# Nanobody design review: phosphocarrier protein HPr

The target is the phosphocarrier protein HPr from Lentisphaera.

Target sequence: MYTIDATVNNIHGIHCRPSSAIVKGAKSFESSITVNADGQTANLTNILELISLGLPQGASVSISAEGSDEEAAAKKIAELFEEIYDYPDK

Starting nanobody, numbered sequentially: QVQLQESGGGLVQAGGSLRLSCAASGTISSVVEDGWYRQAPGKERELVASIVLGVDERYADSVKGRFTISRDNAKNTVYLQMNSLKPEDTAVYYCAVWLLNRDDLSGLPLYWGQGTQVTVSS

Every structure and effect here is computed, and none is confirmed by experiment.

Candidate 1. Once V52L is made, the predicted interaction stays about level with the reference, meaning the best design so far. In the binder's CDR2, Val52 grazes target His15 and Ile51, and the longer leucine rests against both. Closer contact brings no evident benefit, so valine stays.

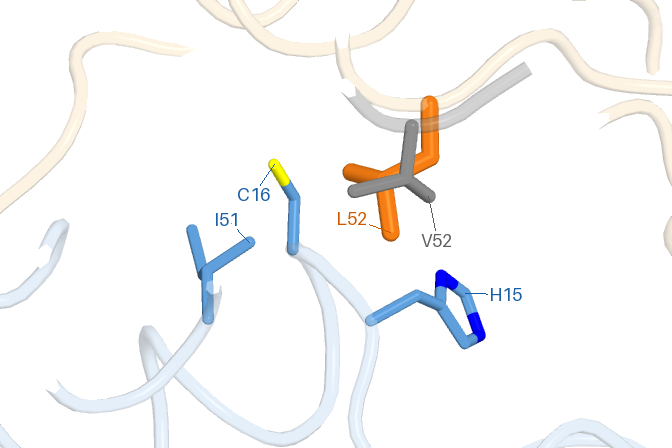
V52L, with the old side chain gray, the new one orange, and target His15, Cys16 and Ile51 blue. Here and below, any dashes link polar atoms that lie close in one sampled model; a bond that most other predictions lack is treated as absent in the text.

Candidate 2. Versus the reference, E33V is predicted to bind worse. Glu33 in CDR1 lies against target His15 and Cys16, hydrogen-bonding to the histidine and the cysteine's backbone. Valine's side chain can make neither bond, which may explain why the variant cannot be placed reliably. Glutamate stays.

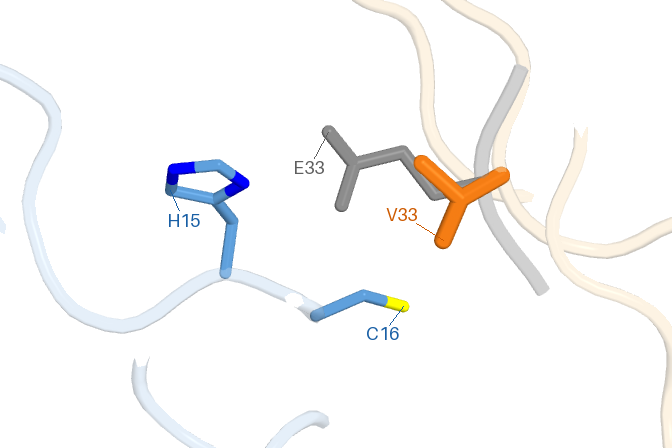
E33V, laid onto the reference pose beside target His15 and Cys16.

Candidate 3. When E33F+R58S is introduced, predicted binding declines. Besides the binder's Glu33, this removes CDR2's Arg58, which touches target His12 and His15 and hydrogen-bonds to the His12 backbone. The pose becomes uncertain, and this candidate cannot separate the two effects. The pair is dropped.

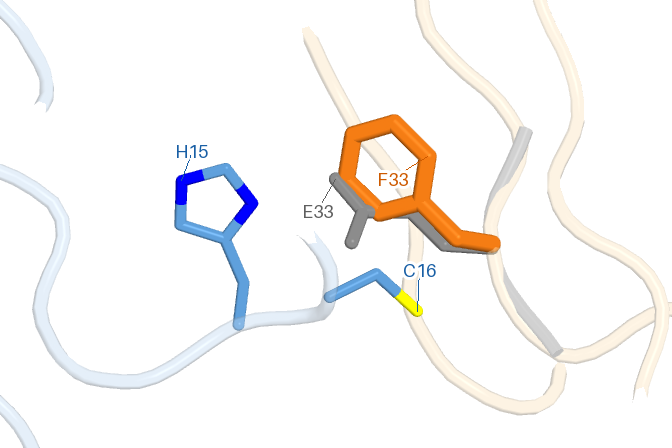
E33F, overlaid on the reference pose near target His15 and Cys16.

Candidate 4. Once L53I is made, the modelled interaction is undermined. Leu53 in CDR2 sits against target Ile51 and Ser52. Isoleucine is similarly hydrophobic but branches nearer the backbone and may fit less well, though there is no dependable pose to check. The swap is dropped.

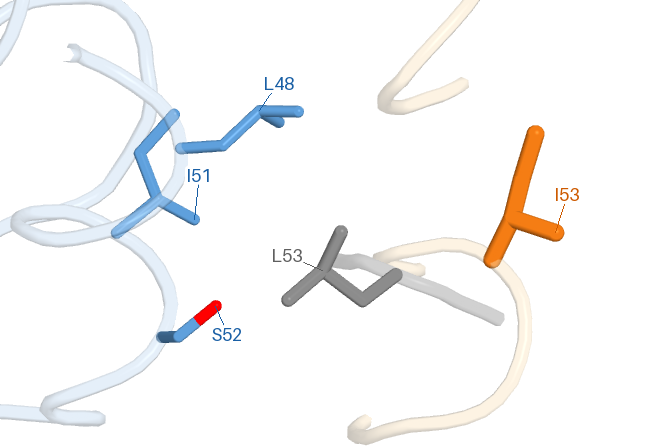
L53I, laid onto the reference pose by target Leu48, Ile51 and Ser52.

Candidate 5. Versus the reference, G107E is predicted to bind better. Gly107 in CDR3 only brushes target Ile47, whereas glutamate forms a salt bridge with target Lys27, a plausible source of the gain. Binder Ser62 also acquires a hydrogen bond to target Asp89. This becomes the reference.

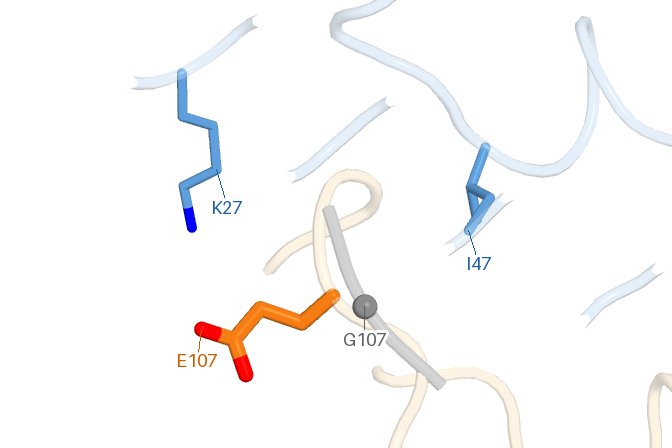
G107E with target Lys27 and Ile47.

Candidate 6. When L53F+R58M is introduced, predicted binding improves. Binder Leu53 touches only target Ile51 in this reference, while the broader phenylalanine also covers Leu48. Binder Met58 keeps arginine's contact with target His12 and His15, without the hydrogen bond. Binder Val32 and Leu47 lose touch with target Leu48 and His12, respectively. The ring's hydrophobic coverage may outweigh these losses, but neither swap is tested alone. Both carry forward.

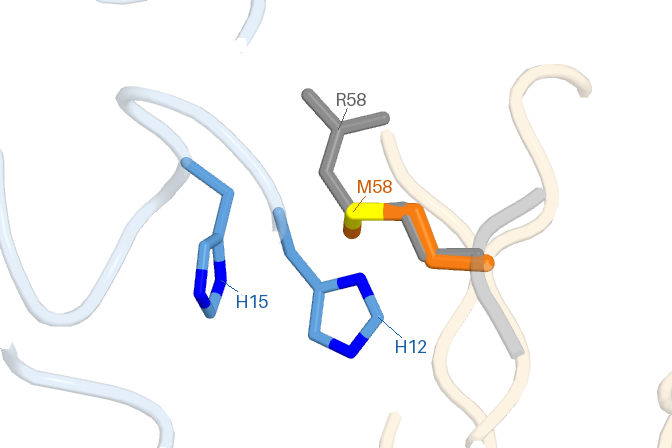
R58M beside target His12 and His15.

Candidate 7. Once V55G is made, the computed interaction is severely undermined. Val55 in CDR2 has no lasting target contact, yet the glycine variant finds no clear pose. Direct contacts do not explain this, though glycine may loosen the loop. Valine stays.

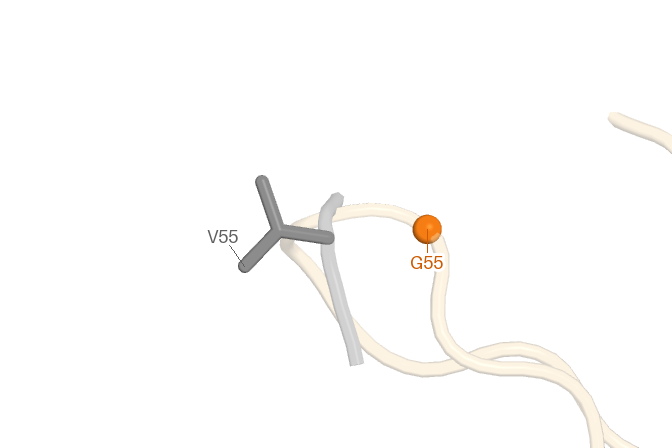
V55G, with no target residue near enough to draw.

Candidate 8. Versus the reference, P109I is predicted to bind better. Neither residue at this CDR3 position touches the target consistently, so contacts leave the gain unexplained. Removing proline might let the loop settle differently. The swap is kept.

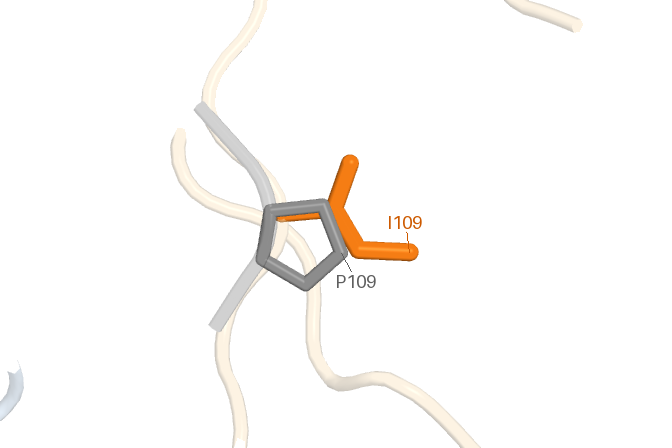
P109I, with no target residue within drawing range.

Candidate 9. When E33W is introduced, predicted binding declines sharply, and no reliable pose emerges. The bulky indole probably cannot reproduce binder Glu33's hydrogen bonds to target His15 and Cys16. The reference is unchanged.

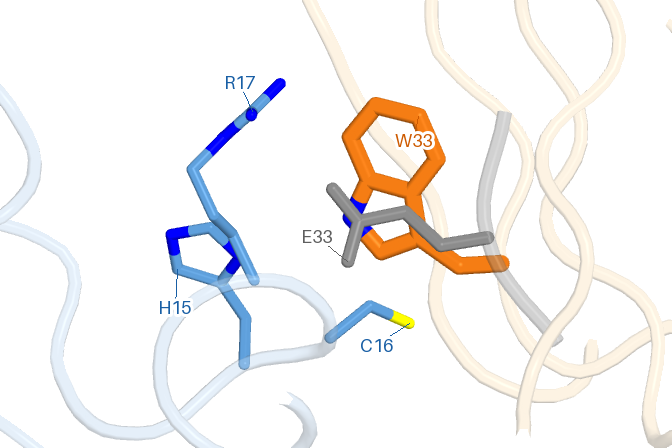
E33W with target His15, Cys16 and Arg17.

Candidate 10. Once M58S is made, the modelled interaction is strengthened. Binder Met58 leans on target His12 and His15, whereas serine hydrogen-bonds to His12. Framework Leu47 gains a backbone hydrogen bond to that same histidine, and binder Glu107 recovers a lapsed salt bridge to target Lys27. A small polar residue seems to suit this spot, suggesting that E33F was the liability in candidate 3, albeit in another background. Serine carries forward.

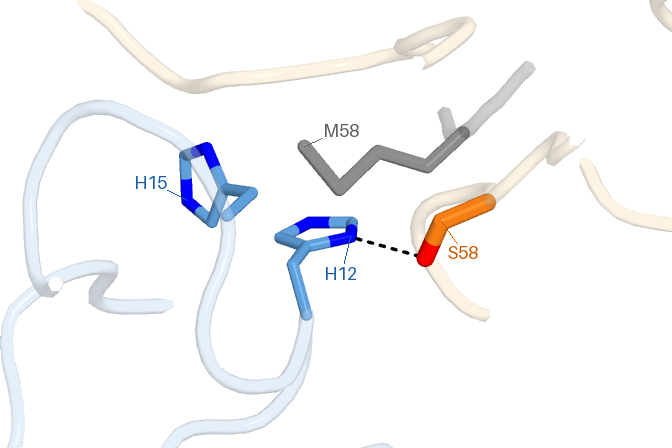
M58S beside target His12 and His15.

Candidate 11. Versus the reference, G54T+W98D is predicted to bind far worse. CDR2 position 54 has no stable target contact before or after. Trp98 in CDR3 lies against target Cys16 and Arg17, while aspartate still touches the cysteine and forms a salt bridge with the arginine. Other CDR3 contacts appear, but binder Leu47 loses its bond to target His12. The charge pair may be poor compensation for a broad aromatic surface, or threonine may distort CDR2. Neither is kept.

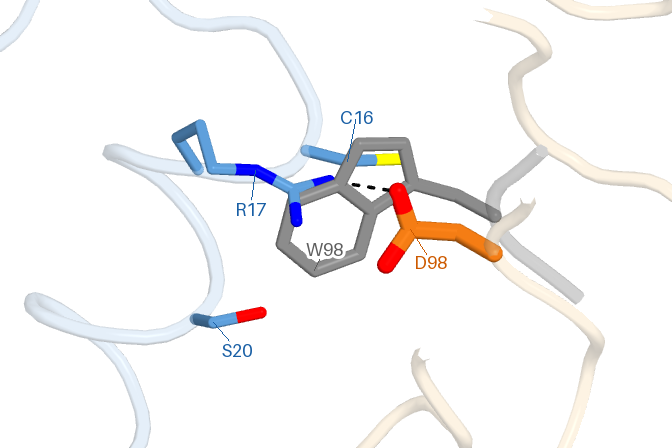
W98D with target Cys16, Arg17 and Ser20.

Candidate 12. When E33Y+S106Y is introduced, predicted binding declines steeply. Large rings replace two hydrogen-bonding binder residues: Glu33, which engages target His15 and Cys16, and CDR3's Ser106, which engages target Lys27. The pose is unresolved. Earlier results make E33Y suspect without clearing S106Y, and both are dropped.

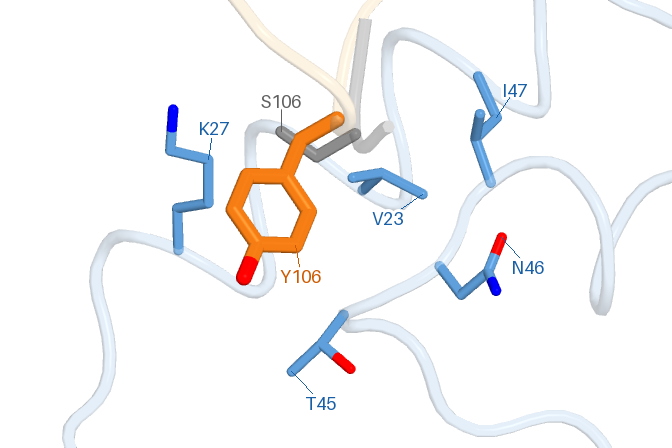
S106Y among target Val23, Lys27, Thr45, Asn46 and Ile47.

Candidate 13. Once V55G is made in the current reference, the predicted interaction is again severely undermined. Neither residue has a persistent target contact, but binder Phe53 now loses target Leu48 and Ile51, and binder Leu47 loses its bond to target His12. This suggests that Val55 supports its neighbours' geometry, and it stays.

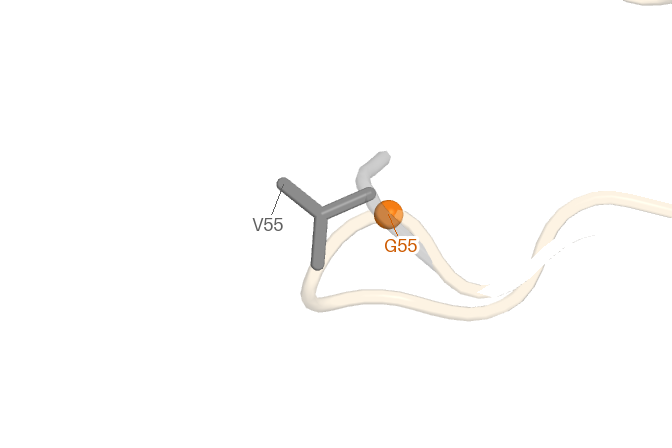
V55G, with no target residue close enough to show.

Candidate 14. Versus the reference, W98A+L105N is predicted to bind far worse. Alanine removes the binder's ring from target Cys16 and Arg17. Asparagine replaces CDR3's Leu105, whose backbone hydrogen-bonds to that of target Ile47. Lost aromatic packing would fit candidate 11 too, but paired swaps and an uncertain pose leave the cause open. Both are discarded.

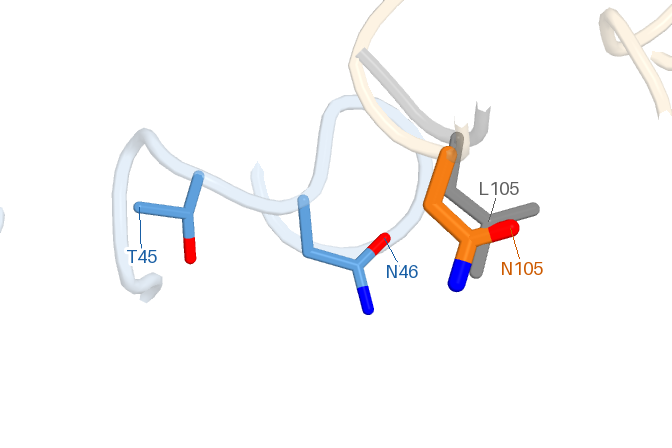
L105N near target Thr45 and Asn46.

Candidate 15. When E33Q is introduced, predicted binding declines greatly. Glutamine preserves glutamate's packing and hydrogen bonds with target His15 and Cys16. Elsewhere, binder Arg38 gains a salt bridge to target Asp89, but binder Leu47, Trp98 and Glu107 lose links to target His12, Arg17 and Lys27, respectively. Since the shape hardly changes, the negative charge probably matters. Glutamate stays.

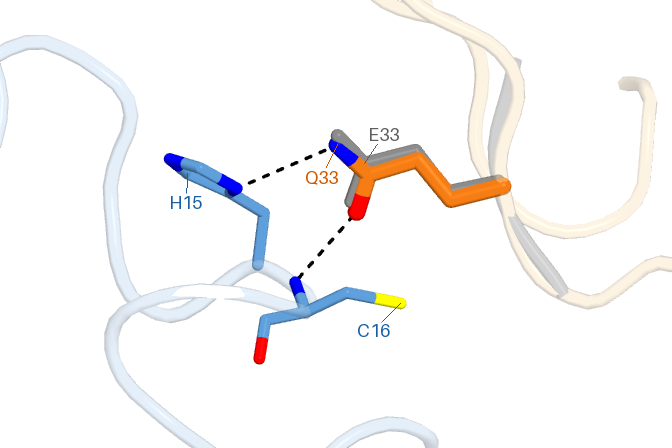
E33Q beside target His15 and Cys16.

Candidate 16. Once R102P+L105I is made, the modelled interaction is strengthened. In CDR3, position 102 makes no consistent target contact either way, while Ile105 keeps the backbone bond to target Ile47 and adds packing against Asn46. Framework Glu46 meets target Pro88, and binder Glu107 loses its salt bridge. Added packing or a loop stiffened by proline could account for the gain. Both swaps enter the reference.

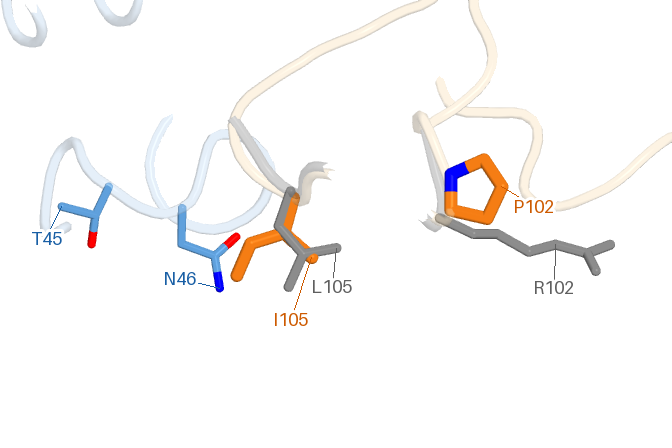
R102P+L105I with target Thr45 and Asn46.

Candidate 17. Versus the reference, S106Y+L108M is predicted to bind far worse. Binder Ser106 hydrogen-bonds to target Lys27, and binder Leu108 nestles against target Cys16 and Ile47. Tyrosine may crowd the site or methionine may fit less snugly, but no trustworthy pose settles the matter. Neither is kept.

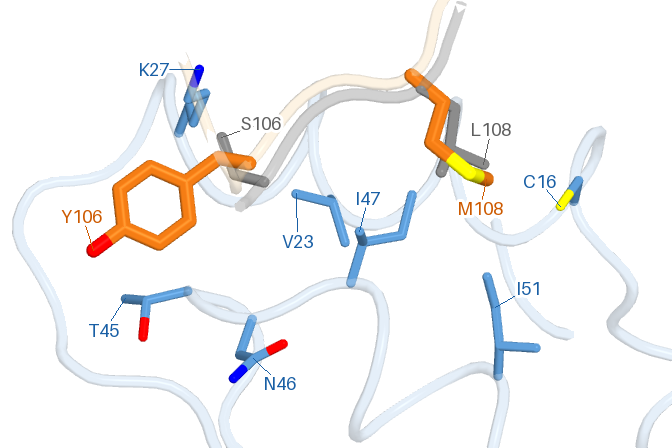
S106Y+L108M with target residues including Cys16, Lys27 and Ile47.

Candidate 18. When V32T+E107P is introduced, predicted binding declines sharply, leaving the pose uncertain. Val32 in CDR1 touches target Cys16, Leu48 and Ile51, a nonpolar patch where threonine's hydroxyl may be unwelcome. Binder Glu107 only skims target Ile47 in this reference, but proline could bend CDR3 unfavorably. Both swaps are dropped.

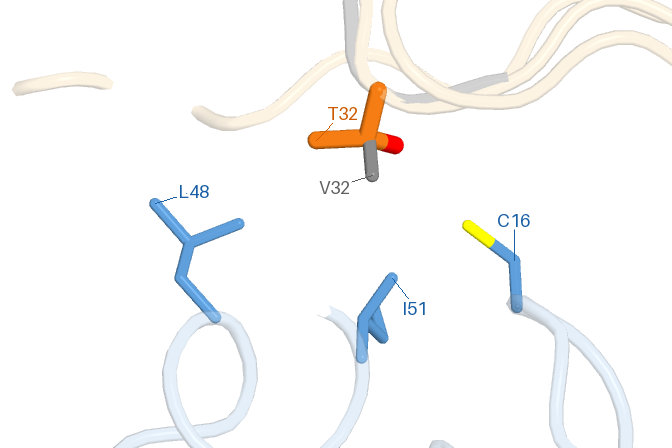
V32T, laid onto the reference pose by target Cys16, Leu48 and Ile51.

The best design is candidate 16, which carries L53F+R58S+R102P+L105I+G107E+P109I. It has a confidently modelled interface and is predicted to bind far better than the starting nanobody.

Final sequence: QVQLQESGGGLVQAGGSLRLSCAASGTISSVVEDGWYRQAPGKERELVASIVFGVDESYADSVKGRFTISRDNAKNTVYLQMNSLKPEDTAVYYCAVWLLNPDDISELILYWGQGTQVTVSS

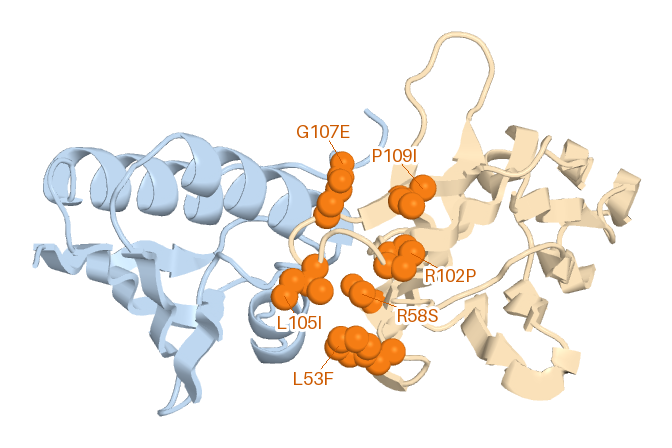
The final complex, with the target pale blue, the binder pale orange and side chains that differ from the start as orange spheres.

For this target, the predictions most clearly favor glutamate at binder position 33, facing target His15 and the Cys16 backbone. Every candidate that replaces it fares worse, even with glutamine. At binder position 58, they favor a small hydrogen-bonding serine beside target His12.

The target's nonpolar surface of Cys16, Ile47, Leu48 and Ile51 appears to want hydrophobic cover, supplied by binder Val32, Phe53, Trp98, Leu100 and Leu108. Binder Ile105 adds packing against target Asn46 and a backbone bond to Ile47. Several of these preferences rest only on paired swaps, and binder Leu100 is untested.

Target Lys27 appears to suit polar and acidic partners. Binder Ser106 hydrogen-bonds to it and Glu107 is favored over glycine, although the final salt bridge comes from binder Asp104. Away from direct contact, the predictions favor binder Val55 and Ile109.

In the binder, they argue against glycine at 55, isoleucine at 53 and, less certainly, tyrosine at 106 or removal of the ring at 98. An added contact or salt bridge does not by itself assure better predicted binding.